Engineer: The site on this DUF7674 domain-containing protein from the PVC group is mostly helical, and it mixes aromatic side chains with acids and bases. How does a nanobody cover the greasy parts without stranding a charge? Here are the sequences, numbered sequentially rather than by an antibody scheme.

Target: MSAWRREALKRLPECKRTIEEVDNPMALWTELLGKCEEAYTTSKEDMIRRFYEFAWWCWKSQSDDVRTAVACAFYEHLPRNPKMRRDLPRRFGRETFEELREVFCYLLSLQEAAEFDREYLEAEREFVRRTWRRAD

Starting nanobody: DVQLQASGGGSVQAGGSLRLSCVASQNISSFKSMGWYRQVPGSQRERVALIISGIILSAGSVEGRFTISRDNAKNSIYLQMNNLKPEDSAVYYCRASNSGSYWGQGTQVTVSS

A model of the two together, with the target as the first chain:
């Protein structure tokens, strides 16, 4: 069993049938994007968190196929879903955002990318402000 | 400040090949993203091929025909364009980015049938 399949089964047991049926990482993430969108629609916060954790695991993989799959079939598509787009600053820190920025924007026009970038930074500043108040 | 100089454009018949080069003015190997865009008059500039944190993303229209590469020792990126088609005719721009974005002047590619 491939490492990516084993890890997917461990982190996303709810998606077992889908994970077992796909032949490669690109097919996996094509299906998982839809499952993640469903989780947003039904507000399954824990499942959403595990999608992003698994995506990051894939992005840091030594396998080019696994890294390309999560970039092309998942990260690239997130800014085009309004609900997911607004949620991204809660899922990533500044350093991680800078690492994925060009991937997030790949399918966007240059104007759309500038708008996304501005919206992301504004939402991130609001989140940081709320966190600082709580810590104090 | 980073300056980018693109070169290697020209005229070629359909099915031909060209190799574009882009040289950066600074010896910086830390860019997170480098790549090529193209623009046809009257249209928006579009992404052709990028190297982002070690992975390559290419437009579907050029998949299998164009190969992007990077040579950090020469502060350069390249675009090898094979099996060129008339619809590949455009001004090609190189771009490098980290927290900011830097653009070259562009080089014209013209493919005739």
């Amino acid at each position: 069993m491939s490492a990516w399949r084993r890890e997917a089964l461990k982190r996303l047991p709810e998606c077992k049938r889908t994970i077992e049926e796909v032949d490669n990482p690109m097919a996996l993430w094509t299906e998982l994007l839809g499952k993640c969108e469903e989780a947003y629609t039904t507000s399954k916060e824990d499942m959403i968190r595990r999608f992003y954790e698994f995506a990051w695991w894939c992005w840091k993989s030594q396998s080019d196929d696994v890294r390309t799959a999560v970039a092309c079939a998942f990260y690239e598509h997130l800014p085009r879903n309004p609900k997911m787009r607004r949620d991204l600053p809660r899922r990533f820190g500044r350093e991680t955002f800078e690492e994925l920025r060009e991937v997030f924007c790949y399918l966007l026009s240059l104007q759309e990318a500038a708008e996304f970038d501005r919206e992301y930074l504004e939402a991130e500043r609001e989140f940081v402000r709320r966190t600082w108040r709580r810590a104090d | 400040d980073v300056q980018l100089q693109a070169s290697g454009g020209g005229s070629v018949q359909a099915g031909g090949s060209l190799r574009l080069s882009c040289v950066a003015s600074q010896n910086i190997s830390s860019f997170k993203s480098m790549g090529w865009y193209r623009q046809v008059p009257g249209s928006q500039r579009e992404r052709v091929a990028l190297i982002i944190s070690g992975i390559i993303l290419s437009a579907g229209s050029v998949e299998g025909r164009f190969t992007i590469s990077r040579d950090n020792a020469k502060n350069s990126i390249y675009l090898q364009m094979n099996n060129l088609k008339p619809e590949d005719s455009a001004v090609y721009y190189c771009r490098a980015s980290n927290s900011g974005s830097y653009w070259g002047q562009g080089t014209q590619v013209t493919v005739s049938s």

Analyst: The structures are computed, and every verdict on binding comes from a prediction about the interface, not a measurement. At the start, the binder's CDR2 lies against target W59, R67, V103 and Y106. Its CDR3 residue R95 forms a salt bridge with target E102, and its framework reaches target C105, Y106, L108 and L110.

Engineer: In CDR2, S53 rests on target W59 and hydrogen-bonds through its backbone to target R67. Binder L57 rests on target Y106 and makes a backbone hydrogen bond to it. Is the binder improved by S53N with L57R?

Analyst: It appears so in the prediction, and both edits are carried forward. N53 keeps the serine's contacts and adds a hydrogen bond to the backbone of target W59. R57 loses the backbone bond but lies along target C72 and Y106 and forms a salt bridge with target E76. Arginine can offer both a greasy stem and a charged tip, though either edit could be responsible.

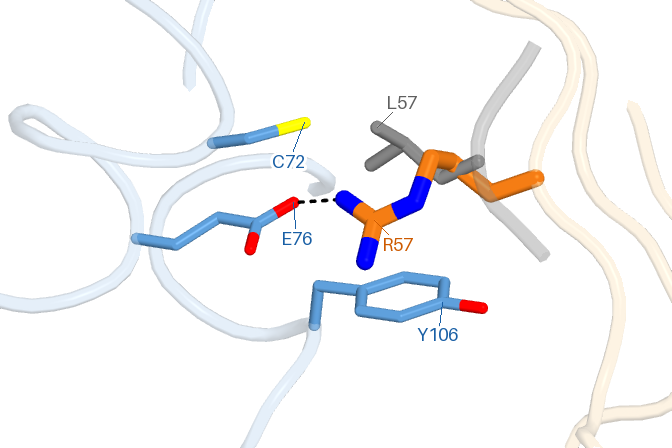
L57R beside target C72, E76 and Y106, with the old side chain gray, the new one orange and target residues blue. These views use one predicted model apiece and draw its polar contacts as dashes; the description keeps to bonds found in a majority of the models.

Engineer: If you tried R57D at that position facing target C72, E76 and Y106, what would you anticipate?

Analyst: A large predicted decline, with no reliable docking. Aspartate probably covers too little of the tyrosine and brings a negative charge toward target E76.

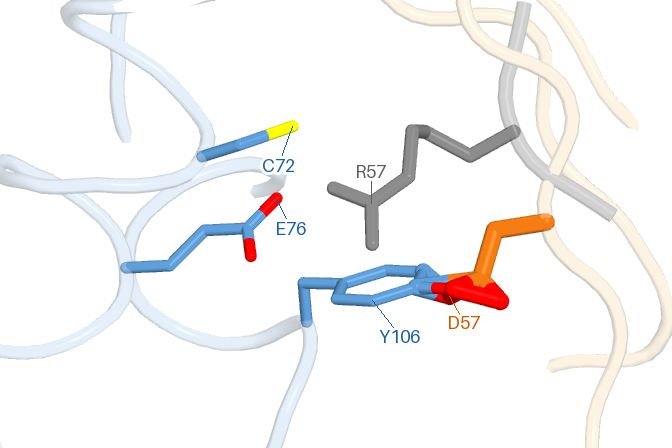
R57D with target C72, E76 and Y106.

Engineer: Binder G100, in CDR3, has no persistent contact with the target. Does the G100S variant lose affinity?

Analyst: No, predicted affinity is about the same. Serine finds no lasting partner either, and glycine stays.

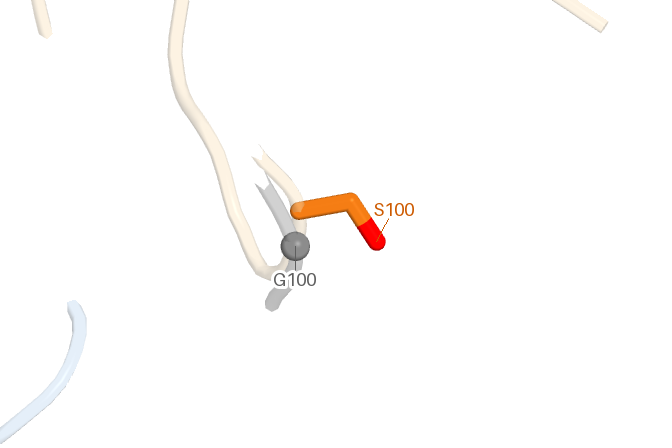
G100S, with no target residue near enough to draw.

Engineer: Also in CDR3, N98 only grazes target E98 and R101. What happens to binding with N98G?

Analyst: Predicted binding increases, making this the best design so far. The backbone of G98 hydrogen-bonds to target R101, and binder S97 settles against target E102, although binder Y37 loses a hydrogen bond to that glutamate. Glycine's flexibility may let the loop approach more closely.

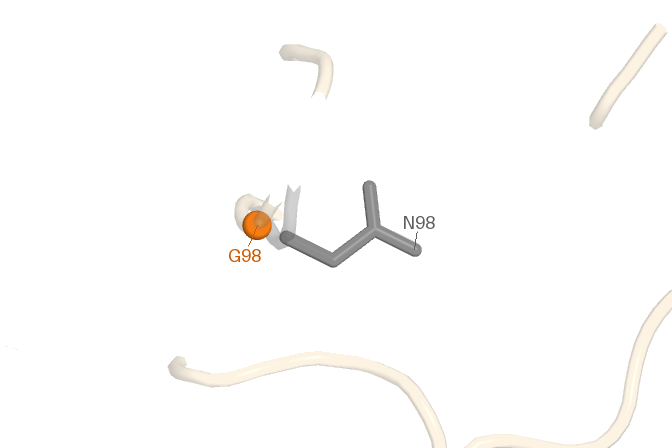
N98G, with no target residue within drawing range.

Engineer: CDR2 residue I55 sits against target W59, R67 and T68. Is the binder improved by I55V?

Analyst: It appears not; modelled binding worsens, so isoleucine stays. Valine touches target R67, T68 and A71 but loses W59. In this setting, the shorter side chain seems unable to reach the tryptophan.

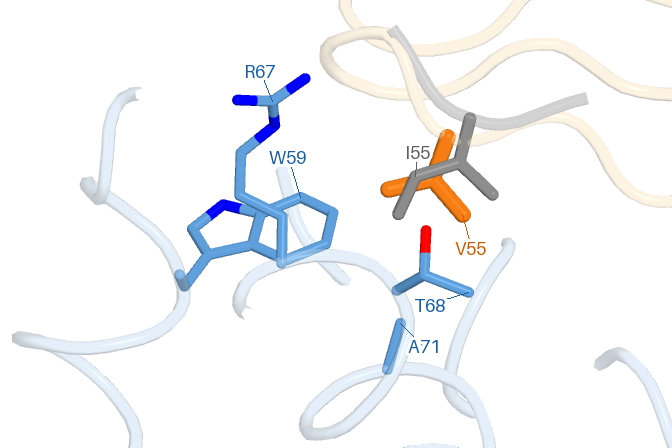
I55V among target W59, R67, T68 and A71.

Engineer: Binder N53 hydrogen-bonds with target W59 and R67, and binder G98 with target R101. What would you anticipate from N53L with G98F?

Analyst: A steep decline in predicted binding, and no dependable placement on the target. Leucine has no side-chain hydrogen bonds to offer, and phenylalanine may crowd the CDR3 backbone. Their effects can't be separated.

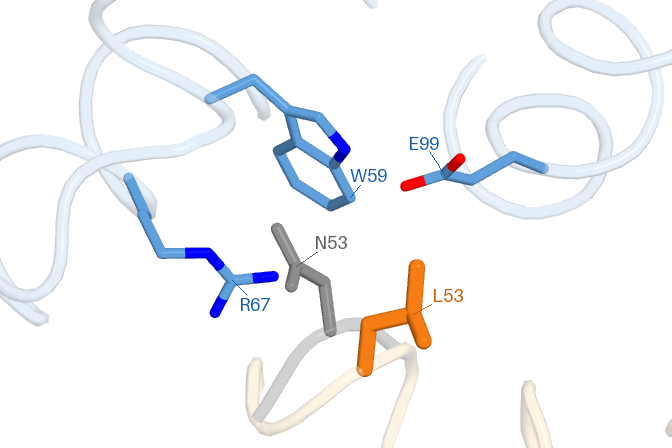
N53L with target W59, R67 and E99.

Engineer: Binder R57 pairs with target E76, and binder R95 with target E102. Does the variant with R57N and R95I lose affinity?

Analyst: Yes, much of the predicted affinity is lost, and no convincing complex emerges. Neither replacement can form a salt bridge, which plausibly leaves the target's acids uncompensated. How much each arginine matters is unresolved here.

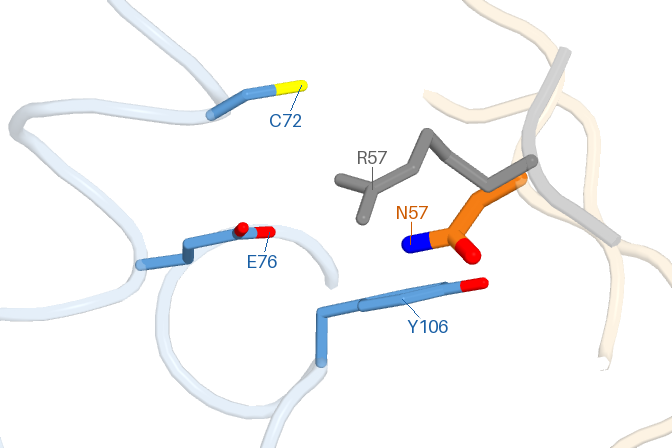
R57N laid onto the earlier design's pose, with target C72, E76 and Y106.

Engineer: I52, in CDR2, nestles against target W59 and V103. Suppose we introduce I52F. What happens to binding?

Analyst: Predicted binding decreases sharply, and the binder's position becomes uncertain. Both side chains are hydrophobic, so the likely trouble is shape: a rigid ring may not fit where a branched aliphatic group does.

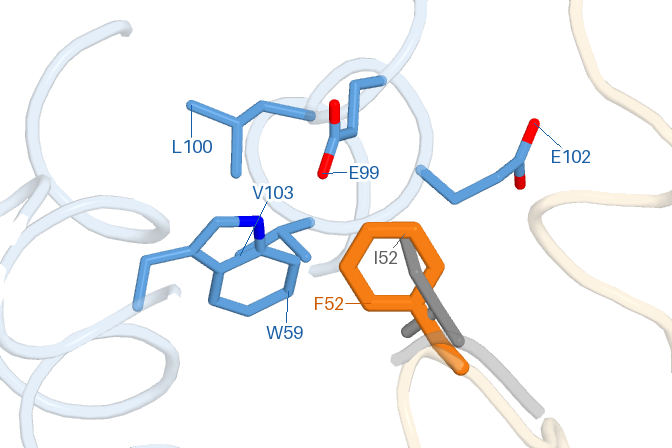
I52F with target W59, E99, L100, E102 and V103.

Engineer: CDR2 residue L50 contacts target E102 and Y106, while binder G98 has its backbone bond to target R101. Is the binder improved by L50P with G98L?

Analyst: It appears not; predicted binding is far worse, with no trustworthy docking. Proline could distort the strand leading into CDR2, and leucine could obstruct CDR3's approach. Either might be enough.

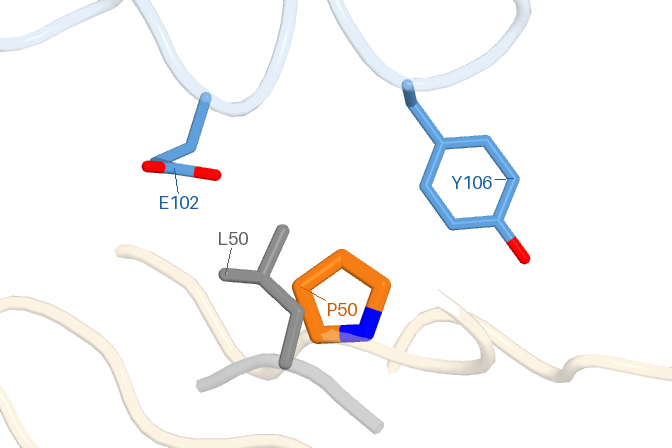
L50P beside target E102 and Y106.

Engineer: G54, in CDR2, just brushes target R67. S97, in CDR3, touches and hydrogen-bonds to target E102. If you tried G54E with S97N, what would you expect?

Analyst: A large decline in the prediction, without a settled binding geometry. A glutamate near target R67 sounds attractive, but the turn may need glycine, or asparagine may be too long for the serine's place. The pair doesn't tell us which.

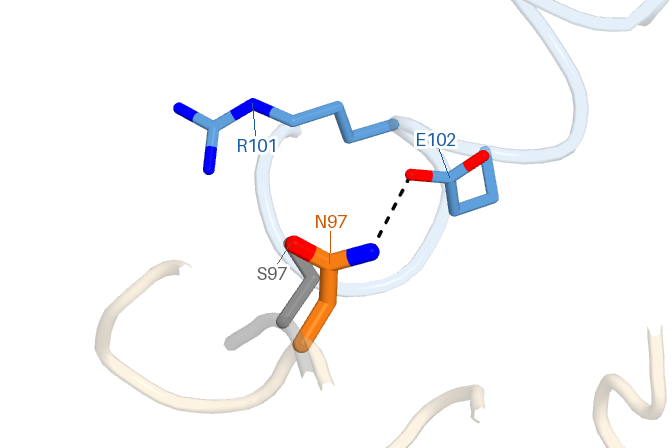
S97N beside target R101 and E102.

Engineer: Take binder N53, bonded to target W59 and R67, and binder S97, bonded to target E102. Does the variant with N53S and S97D lose affinity?

Analyst: Yes, computed affinity falls heavily, and the complex is no longer well defined. The starting binder docked with S53, so I suspect the aspartate, which would face the like charge of target E102. That remains an inference, since it isn't tried alone.

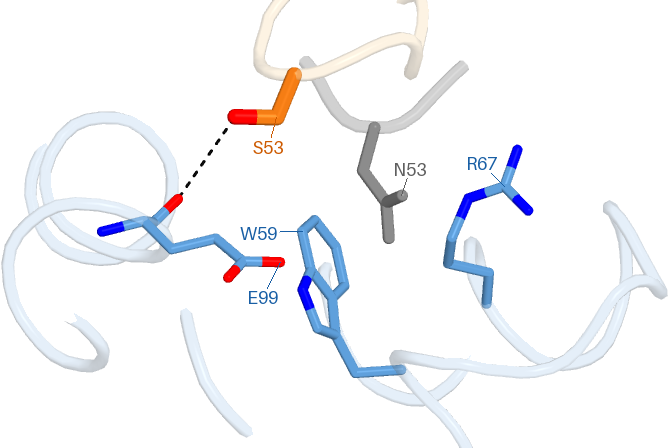
N53S with target W59, R67 and E99.

Engineer: What happens to binding if S97G simply removes the side chain that meets target E102?

Analyst: Predicted binding decreases, and serine stays. G97 makes no lasting contact. Binder Y37 regains its hydrogen bond to target E102, but binder R95 now lies near the like charge of target R101. The serine's hydroxyl probably helps hold CDR3 in place.

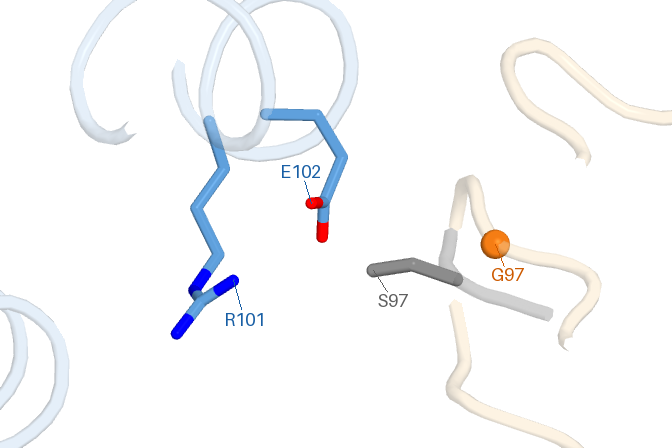
S97G beside target R101 and E102.

Engineer: Back to binder R57, lying on target C72 and Y106 and paired with target E76. Is the binder improved by R57Y?

Analyst: It appears not; modelled binding is much worse. Tyrosine hydrogen-bonds to target E76 and touches target V103 and Y106, but the whole binder shifts. Its S33 comes off target E102, its Y37 and R45 leave target L110, and its K32 approaches target K60, another positive charge. The ring seems to make its own contacts at the expense of distant ones.

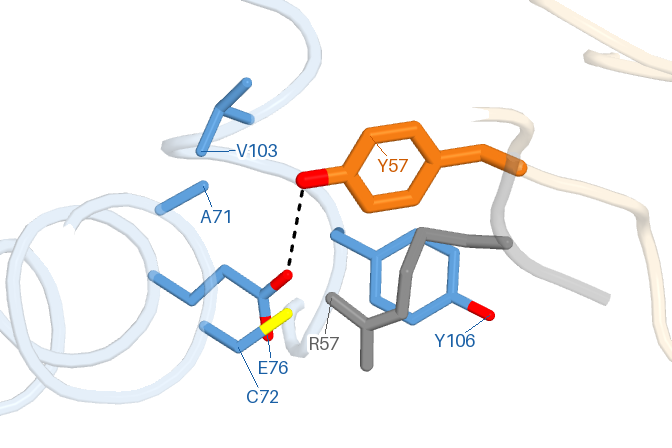
R57Y with target A71, C72, E76, V103 and Y106.

Engineer: M34, in CDR1, has no regular contact with the target. What would you anticipate from M34G?

Analyst: A predicted improvement, and this becomes the best design so far. G34 makes no steady contact either, so the contacts don't explain the gain. This position usually faces a nanobody's core, so folding stability would be worth checking.

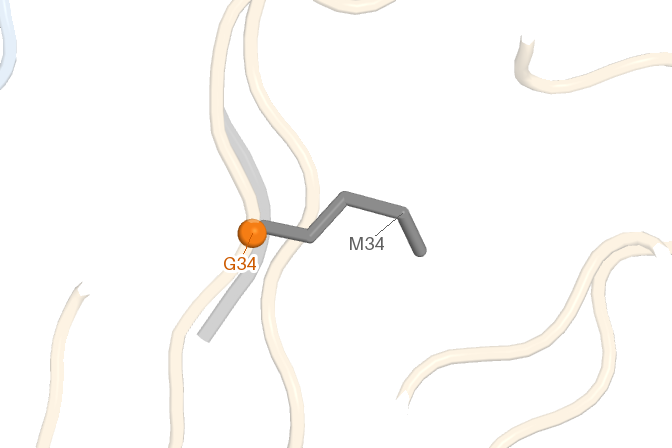
M34G, with no target residue close enough to show.

Engineer: Binder I52 contacts target W59 and V103, and binder I55 contacts target W59, R67 and T68. Does the variant with I52V and I55V lose affinity?

Analyst: No, it gains predicted affinity, and both edits are kept. The valines retain those partners, and binder S58 gains a backbone hydrogen bond to target Y106. Earlier, I55V alone lost target W59 and did worse. Trimming both may let CDR2 settle closer, but M34G is also present now, so I can't single out I52V.

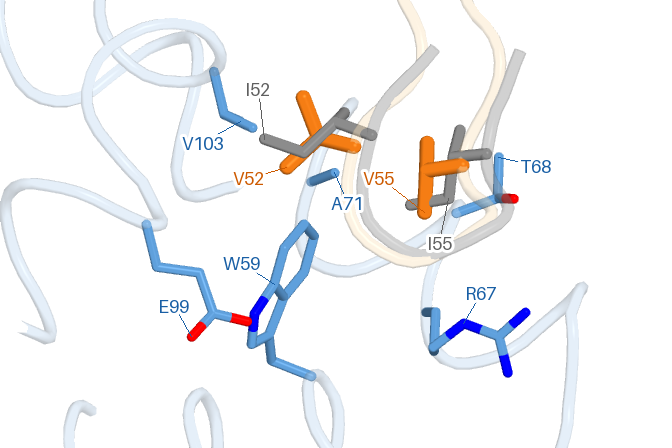
I52V and I55V with target W59, R67, T68, A71, E99 and V103.

Engineer: K32, in CDR1, lies against target E98 and E99. Suppose we introduce K32E. What happens to binding?

Analyst: Binding is predicted to decrease, so lysine stays. E32 still touches target E99 but puts acid beside acid, and the contact with target E98 is gone. Repulsion is the likely cause.

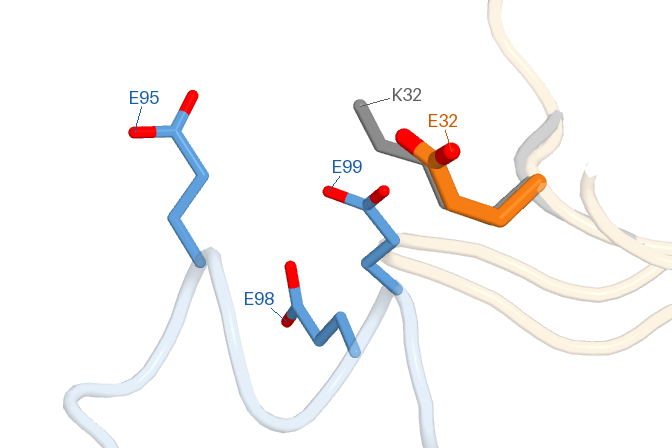
K32E near target E95, E98 and E99.

Engineer: Binder S97 still touches and hydrogen-bonds to target E102. Is the best design so far, with G34 and both valines, improved by S97G?

Analyst: It appears not; predicted binding worsens, this time by a large margin. G97 has no stable contact, and binder R95 again sits near target R101. Binder G98 also loses its backbone bond to that arginine, which may explain the heavier cost.

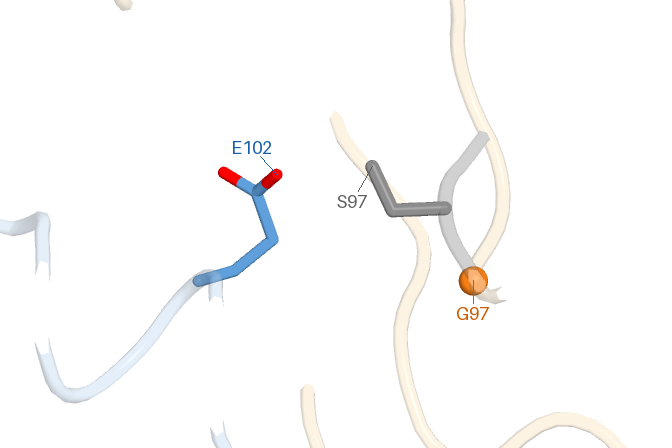
S97G beside target E102.

Engineer: Which design is best overall?

Analyst: The one carrying M34G, I52V, S53N, I55V, L57R and N98G. It is predicted to bind far better than the start, and its interface is modelled with confidence.

Final nanobody: DVQLQASGGGSVQAGGSLRLSCVASQNISSFKSGGWYRQVPGSQRERVALIVNGVIRSAGSVEGRFTISRDNAKNSIYLQMNNLKPEDSAVYYCRASGSGSYWGQGTQVTVSS

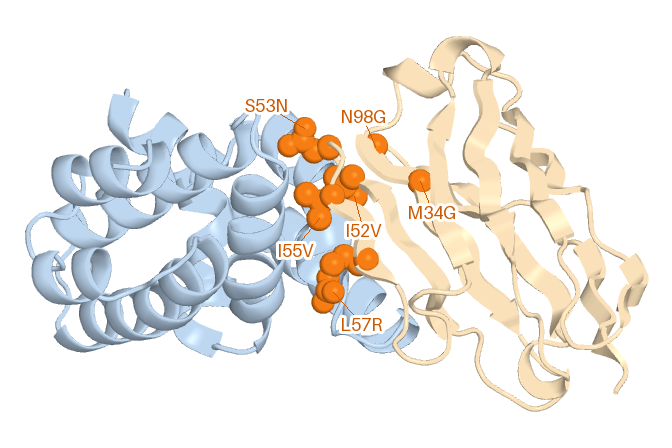
The final complex, with the target pale blue, the binder pale orange and side chains that differ from the start as orange spheres.

Engineer: So what does this target want from a binder?

Analyst: Against target W59, R67, T68 and V103, the predictions favor compact branched side chains at binder positions 52 and 55, best as a pair of valines, with asparagine at 53 to reach the target backbone. At 57 they favor arginine, which spans target Y106 and the acidic E76. Binder R47, L50 and S58 also hold Y106, while binder Y37, R45 and W103 cover target L110, though those contributions aren't isolated.

Around target R101 and E102, the favored arrangement in CDR3 is arginine at 95, serine's small hydroxyl at 97 and glycine at 98. In CDR1, lysine at 32 suits the neighboring target acids, and glycine at 34 helps for unclear reasons.

The predictions argue against acids at binder positions 32 and 57, aromatic rings at 52 and 57, and losing the serine at 97. Bulk at 98, proline at 50 and acids at 54 or 97 also look best avoided, although those appear only in paired edits.